# Editing a nanobody against an Ovate family protein

The target was an Ovate family protein from Brassica carinata.

Target sequence: MPQGRVVGCSRSKRKRKEVDPFVEVYVARNEILKEKNRLFEKMVQMMERDHTHRVEHVVKVLNELPGVVKWSPFHIAALEHLIADLANRQGFMAFSSVDDKISYLEHRIGIKLSGGLKCS

Starting nanobody, numbered sequentially along the chain: EVQLVESGGGLVQPGGSLRLSCTASGMSSVILFYGWYRQAPGNQRELAATISDDGSTWYADSVKGRFTISRDKNTVYLQMNSLKPEDTAVYYCHLLTRSRSPGFRFYWGQGTQVTVSS

Structure prediction before any mutation:
Amino acid sequence: MPQGRVVGCSRSKRKRKEVDPFVEVYVARNEILKEKNRLFEKMVQMMERDHTHRVEHVVKVLNELPGVVKWSPFHIAALEHLIADLANRQGFMAFSSVDDKISYLEHRIGIKLSGGLKCS
Amino acid sequence: EVQLVESGGGLVQPGGSLRLSCTASGMSSVILFYGWYRQAPGNQRELAATISDDGSTWYADSVKGRFTISRDKNTVYLQMNSLKPEDTAVYYCHLLTRSRSPGFRFYWGQGTQVTVSS
Repeated sequence: MPQGRVVGCSRSKRKRKEVDPFVEVYVARNEILKEKNRLFEKMVQMMERDHTHRVEHVVKVLNELPGVVKWSPFHIAALEHLIADLANRQGFMAFSSVDDKISYLEHRIGIKLSGGLKCS
Repeated sequence: EVQLVESGGGLVQPGGSLRLSCTASGMSSVILFYGWYRQAPGNQRELAATISDDGSTWYADSVKGRFTISRDKNTVYLQMNSLKPEDTAVYYCHLLTRSRSPGFRFYWGQGTQVTVSS
């Protein structure tokens, strides 16, 4: 007498739906929060990059370099170089040290801070 | 648009004097400095003298004690005394302005010839 029909076979479709609806909402909410945090972080980076390379900020950094005499030939040439192009400001600001910033300018403008001409 | 007009150049004998002037017009900007540059034949343009908005001056060693830069409103002057043949050059007015828009700007004059010859 066959008495052992498996009743649970029709339940396999429910196992595919075992993901708790609250778990699905929780996971979706966390992904939204992660994406919002990533976008905010990217926005802050873009704002900081914009400020760092603004003409007025870069001119301030130039004027604070030791040995740069206001309105000297070096100072005027450096101003002209930095005002002319964003790429020039990016190049200058990429150096973190004062000495490297000065060396970059000496190379680009062809004037040494000590008053001699550098190689053109 | 800012425009620069230089004048006062000419021919002068050694030991003579000339007074250059440069008038800036079309101004809605603050002038941060005026400069006089010069370029002799076959040479690179060089800075001779500057005057800033606070009245501070700078002079190249080759002109110290002989040249005097001054300003009155939108006009800059270069008084050149004890002129030498080596002062022969085209003299250019140069200035830096600041405004809200377009911000910092450099301008050049067209140049005025100074010739020191016996």

All structures were modeled, and every effect on binding is a prediction rather than a measurement.

## Trial 1: L32F + F106L

The binder's L32, in CDR1, rested against target W71, while F106, in CDR3, lay on a target helix at I76, L79, E80 and I83. The predicted consequence of L32F + F106L was weakened binding, and the starting design remained the baseline. The variant had no reliable bound position. Leucine may have covered the helix less fully than phenylalanine, but either edit could have been responsible.

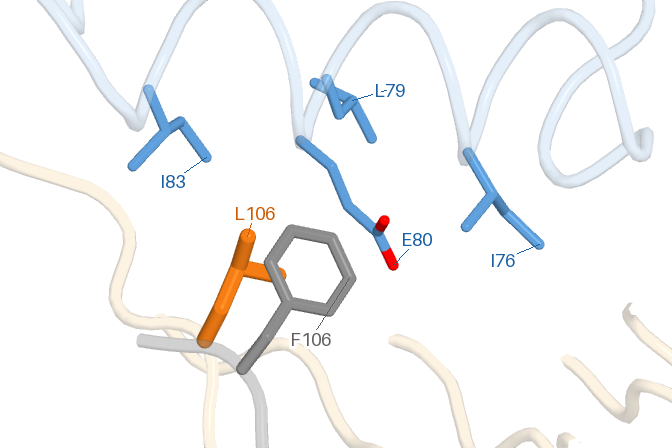
F106L beside target I76, L79, E80 and I83, with the old side chain gray, the new one orange and target residues blue. The close-ups each come from a single predicted structure, whose polar contacts are dashed; the text goes by what most predictions agree on, which may be fewer bonds.

## Trial 2: S52D + R98V

The binder's S52, in CDR2, sat against target W71, and R98, in CDR3, grazed target E56. When S52D + R98V was modeled, the complex was destabilized, so the baseline stood. The new contacts were uncertain. Both edits made the binder more negative, and losing arginine may have removed a weak attraction to target E56.

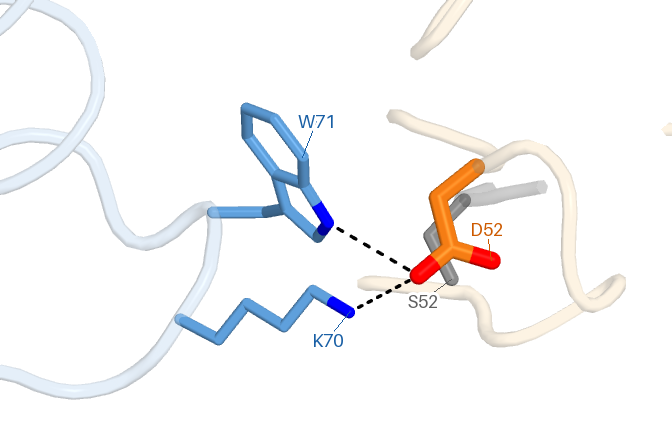
S52D with target K70 and W71.

## Trial 3: F106V

This edit replaced the binder ring lying across target I76, L79, E80 and I83 with a short, branched side chain. Variant F106V was predicted to be a compromised binder and was dropped. Although it could not be placed with confidence, valine probably lacked the reach to span this patch, suggesting that hydrophobic character alone was insufficient.

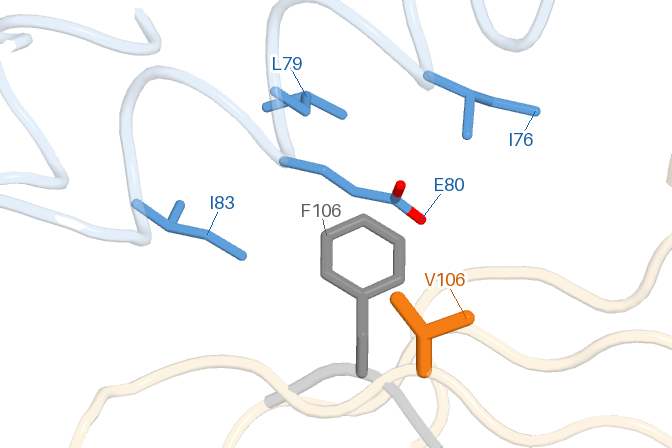
F106V with target I76, L79, E80 and I83.

## Trial 4: F33T + F104Y

The binder's F33, in CDR1, contacted target W71 and I76, and F104, in CDR3, met target V55 and I83. The computed consequence of F33T + F104Y was weaker binding, and neither edit was kept. No dependable pose emerged. Each edit brought a hydroxyl to a nonpolar contact, where burial without a hydrogen-bond partner could have been costly.

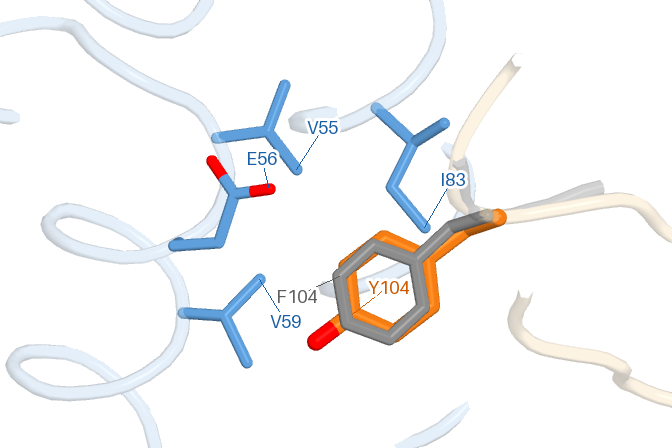
F104Y with target V55, E56, V59 and I83.

## Trial 5: F104W

This edit enlarged the binder ring that touched target V55 and I83. When F104W was modeled, the complex was stabilized, and the variant became the baseline. W104 kept those contacts and also reached target V59. The broader indole ring probably covered more of the hydrophobic surface presented by these helical residues.

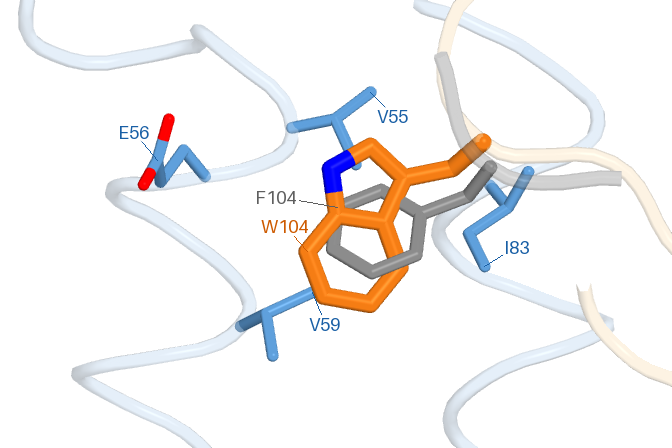
F104W with target V55, E56, V59 and I83.

## Trial 6: L32W + S52L

The binder's L32 and S52 both bordered target W71, and both received larger hydrophobic side chains. Variant L32W + S52L behaved in the model as a severely compromised binder and was discarded. Its binding geometry was unresolved, but the added bulk may have crowded the space that target W71 occupied.

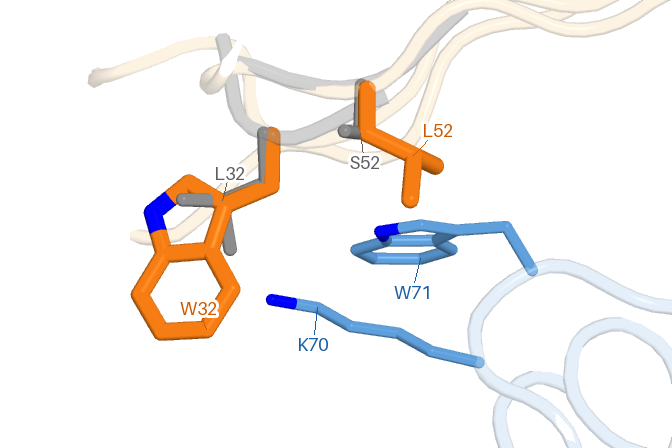
L32W + S52L laid onto the earlier design's pose, with target K70 and W71.

## Trial 7: F106Q

Here a flexible amide replaced the binder's phenyl ring against target I76, L79, E80 and I83. The predicted consequence of F106Q was greatly weakened binding, so F106 stayed. The model settled on no clear arrangement. Glutamine was probably a poor partner for this largely aliphatic patch because burying an amide strips it of water.

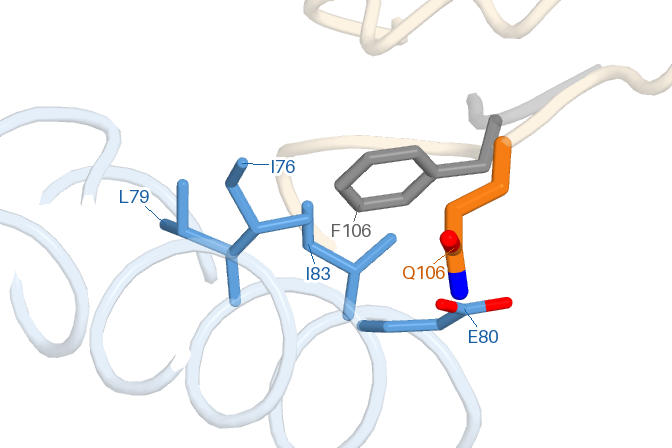
F106Q laid onto the earlier design's pose, with target I76, L79, E80 and I83.

## Trial 8: D53E + W58Y

In the binder's CDR2, D53 had no consistent target partner, while W58 leaned on target P73. When D53E + W58Y was modeled, the complex was stabilized, and both edits joined F104W in the baseline.

E53 likewise found no regular partner, and Y58 still met target P73, preserving a commonly favorable pairing of aromatic ring and proline. Elsewhere, binder H94 gained a hydrogen bond to target E80. A small shift in how the binder sat could explain this, although neither edit could be credited alone.

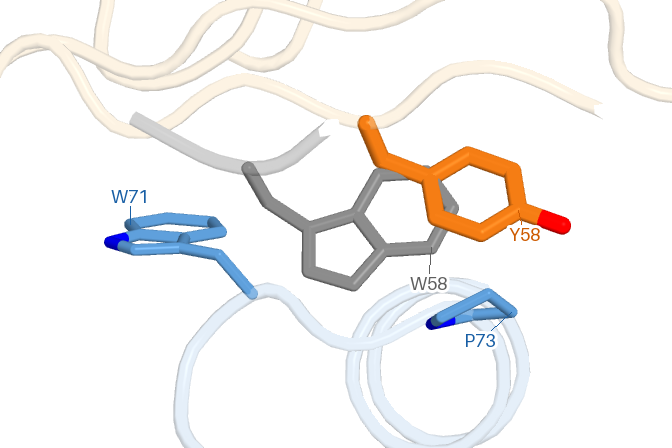
W58Y with target W71 and P73.

## Trial 9: F33W + S52K + F106W

Binder F33 touched target W71 and I76, binder S52 adjoined the same tryptophan, and binder F106 covered target I76, L79, E80 and I83. Variant F33W + S52K + F106W was predicted to be a much poorer binder and was set aside. No trustworthy pose was obtained. The larger rings may have overfilled the interface, or the lysine may have been repelled by target K70.

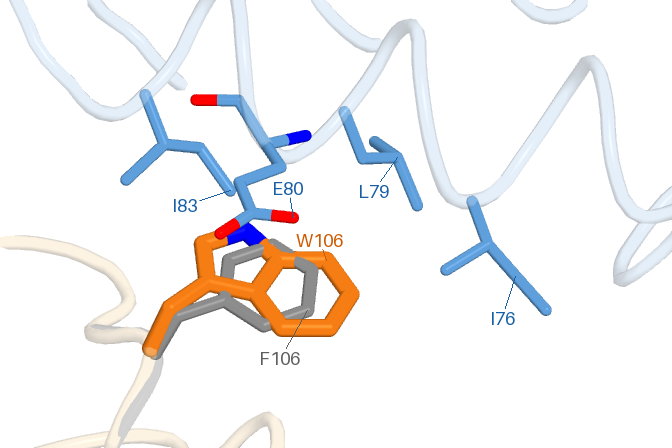
F106W laid onto the earlier design's pose, with target I76, L79, E80 and I83.

## Trial 10: L96F

The binder's L96, in CDR3, nestled against target W71. The computed consequence of L96F was much weaker binding, and leucine was retained. F96 still contacted target W71 and also reached I83, so the contacts did not explain the loss. The rigid ring may have strained the surrounding packing.

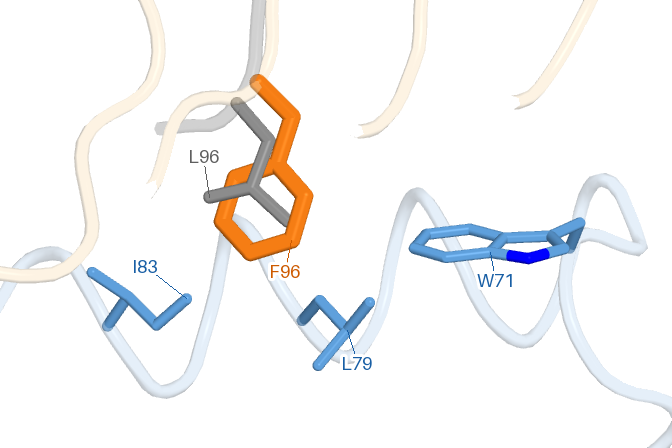
L96F with target W71, L79 and I83.

## Trial 11: Y58F + L96R + R98S

Binder Y58 lay against target P73, L96 against target W71, and R98 just within reach of target E56. When Y58F + L96R + R98S was modeled, the complex was strongly destabilized, leaving the baseline unchanged. The new side chains could not be located reliably. Burying a charge at position 96 was a plausible cause, though the other edits could have contributed.

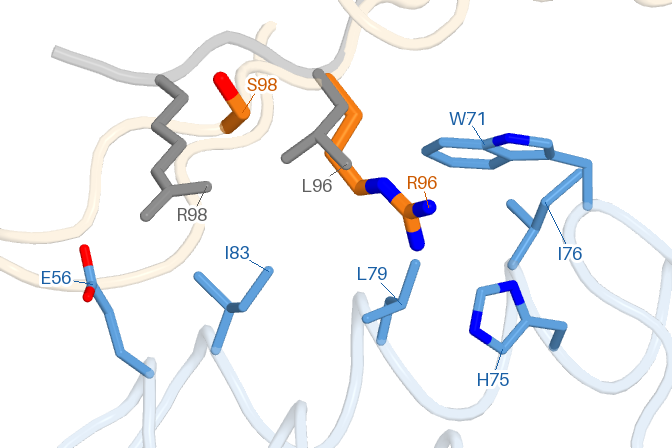
L96R + R98S laid onto the earlier design's pose, with target E56, W71, H75, I76, L79 and I83.

## Trial 12: F106W

The binder ring spanning target I76, L79, E80 and I83 was now enlarged on its own. Variant F106W behaved in the model as a badly compromised binder and was rejected. W106 held target L79, E80 and I83 but lost I76. Unlike position 104, this site apparently could not seat an indole without sacrificing fit.

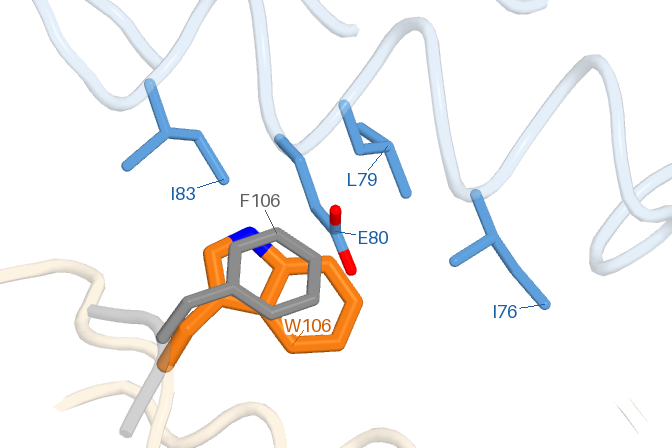
F106W with target I76, L79, E80 and I83.

## Trial 13: L32I + S52D

The binder's L32 and S52 each touched target W71. The predicted consequence of L32I + S52D was sharply weakened binding, and the baseline stood. D52 formed a salt bridge with target K70 and both hydrogen-bonded to and pressed against W71, whereas binder I32 only brushed that tryptophan. Because the aspartate contacts looked favorable, isoleucine, which branches closer to the backbone, was the likelier liability.

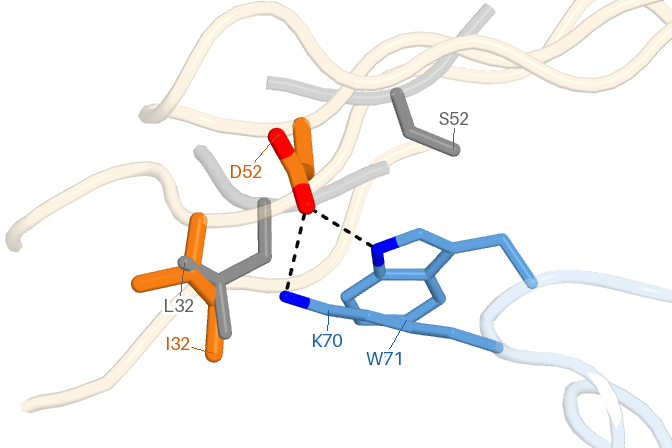
L32I + S52D with target K70 and W71.

## Trial 14: R98Y

The binder's R98 made only glancing contact with target E56. When R98Y was modeled, the complex was destabilized, so arginine stayed. Y98 had no persistent contact with the target. Even at the edge of the interface, a positive charge may have supplied useful attraction to the glutamate.

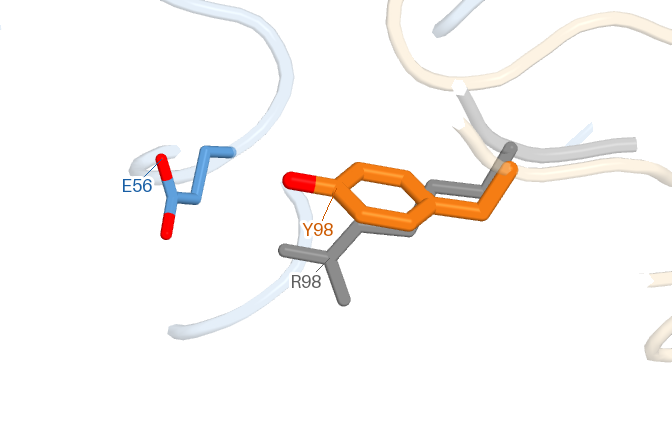
R98Y with target E56.

## Trial 15: L32Y + D54Y

Binder L32 rested on target W71, which binder D54, in CDR2, only skimmed. Variant L32Y + D54Y was predicted to be a far weaker binder and was not carried forward. Its placement remained uncertain. The added phenol rings may have been too bulky for the surroundings of target W71.

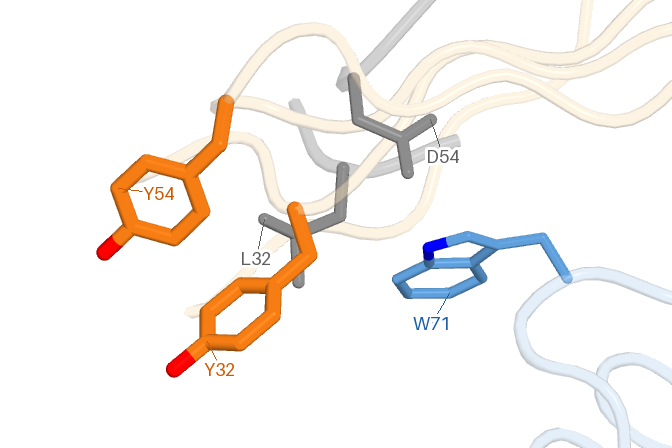
L32Y + D54Y with target W71.

## Trial 16: L32I + W104F

Binder L32 contacted target W71, and W104, here returned to its starting identity, covered target V55, V59 and I83. The computed consequence of L32I + W104F was greatly weakened binding, and the baseline held. Both new residues kept those partners, so the contacts offered no explanation. Trials 5 and 13 suggested that each edit might have worsened the fit.

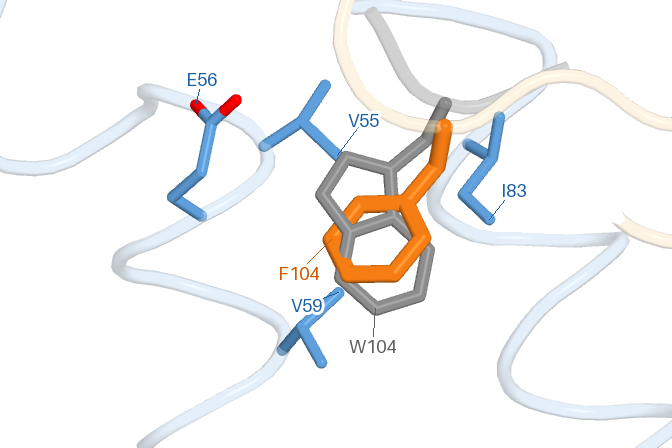
W104F with target V55, E56, V59 and I83.

## Trial 17: F33M + S52D + S56T

Binder F33 lay against target W71 and I76, S52 touched target W71, and S56, in CDR2, had no regular target partner. When F33M + S52D + S56T was modeled, the complex was stabilized, and all three edits entered the baseline.

M33 kept the contacts of F33, and T56 lightly touched target W71. D52 again formed a salt bridge with target K70 and a hydrogen bond to W71, while lying against it. Binder L47, T50 and Y58 gained contacts with target I76, W71 and V69, respectively, as binder L32 lost its packing against W71. Flexible methionine may have let the interface settle around the aspartate's polar contacts, but the contributions were not separated.

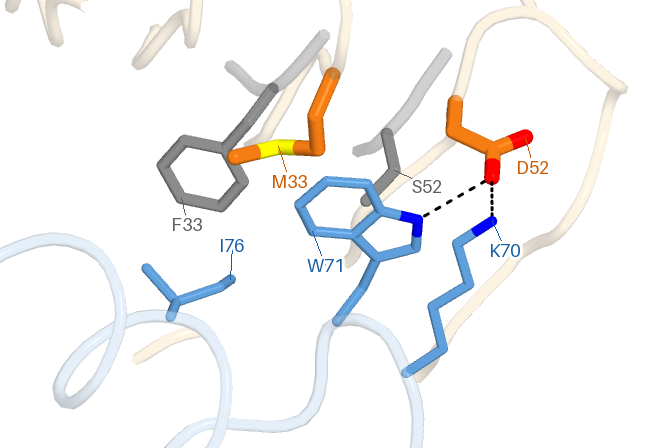
F33M + S52D with target K70, W71 and I76.

## Trial 18: F106Y

This edit added a hydroxyl to the binder ring covering target I76, L79, E80 and I83. Variant F106Y behaved in the model as a severely compromised binder and was dropped. Y106 touched target E80 and hydrogen-bonded to its backbone but lost I76, L79 and I83. Binder H94 also lost its bond to target E80. Satisfying the hydroxyl probably drew the ring off the hydrophobic patch.

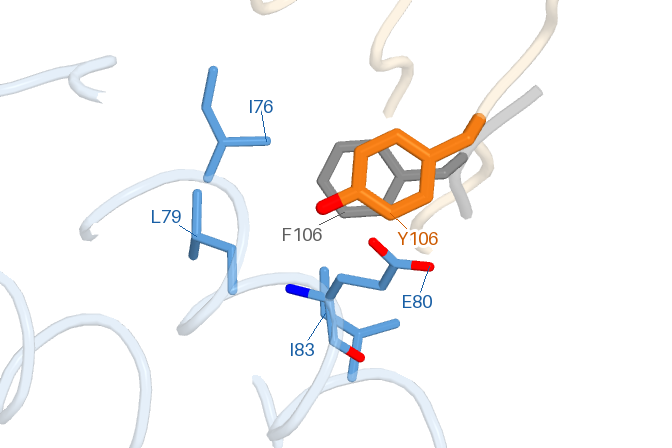
F106Y with target I76, L79, E80 and I83.

## The final design: F33M + S52D + D53E + S56T + W58Y + F104W

The baseline from trial 17 was the best design overall. It was predicted to bind far better than the starting nanobody, with moderate confidence in its modeled interface.

Final sequence: EVQLVESGGGLVQPGGSLRLSCTASGMSSVILMYGWYRQAPGNQRELAATIDEDGTTYYADSVKGRFTISRDKNTVYLQMNSLKPEDTAVYYCHLLTRSRSPGWRFYWGQGTQVTVSS

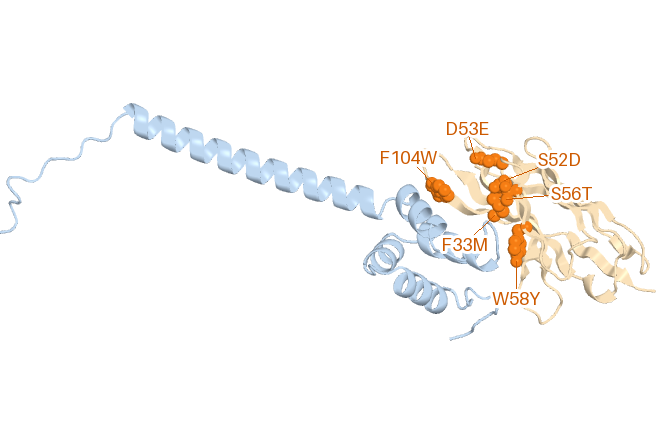
The whole final complex, with the target pale blue, the binder pale orange and side chains that differ from the start as orange spheres.

## What the target wanted from a binder

On the target's helical surface, the predictions favored closely fitted aromatic residues from CDR3: tryptophan at 104 against target V55, E56, V59 and I83, and phenylalanine at 106 against target I76, L79, E80 and I83. Binder H94 added a hydrogen bond to target E80.

At the target's loop, they favored surrounding W71 with moderately sized binder side chains, namely M33, T50, D52 and L96. The aspartate also paired with target K70, although it appeared in an improved design only alongside F33M + S56T. Binder Y58 and framework L47 supplied aromatic and aliphatic cover for target S72 and P73.

The predictions disfavored smaller, larger or more polar replacements at binder position 106, and phenylalanine at 96. Every variant that removed binder R98 fared worse, as did every variant that altered L32, though the latter was never edited alone. Extra bulk around target W71 was best avoided, as was gaining a hydrogen bond at the expense of hydrophobic fit.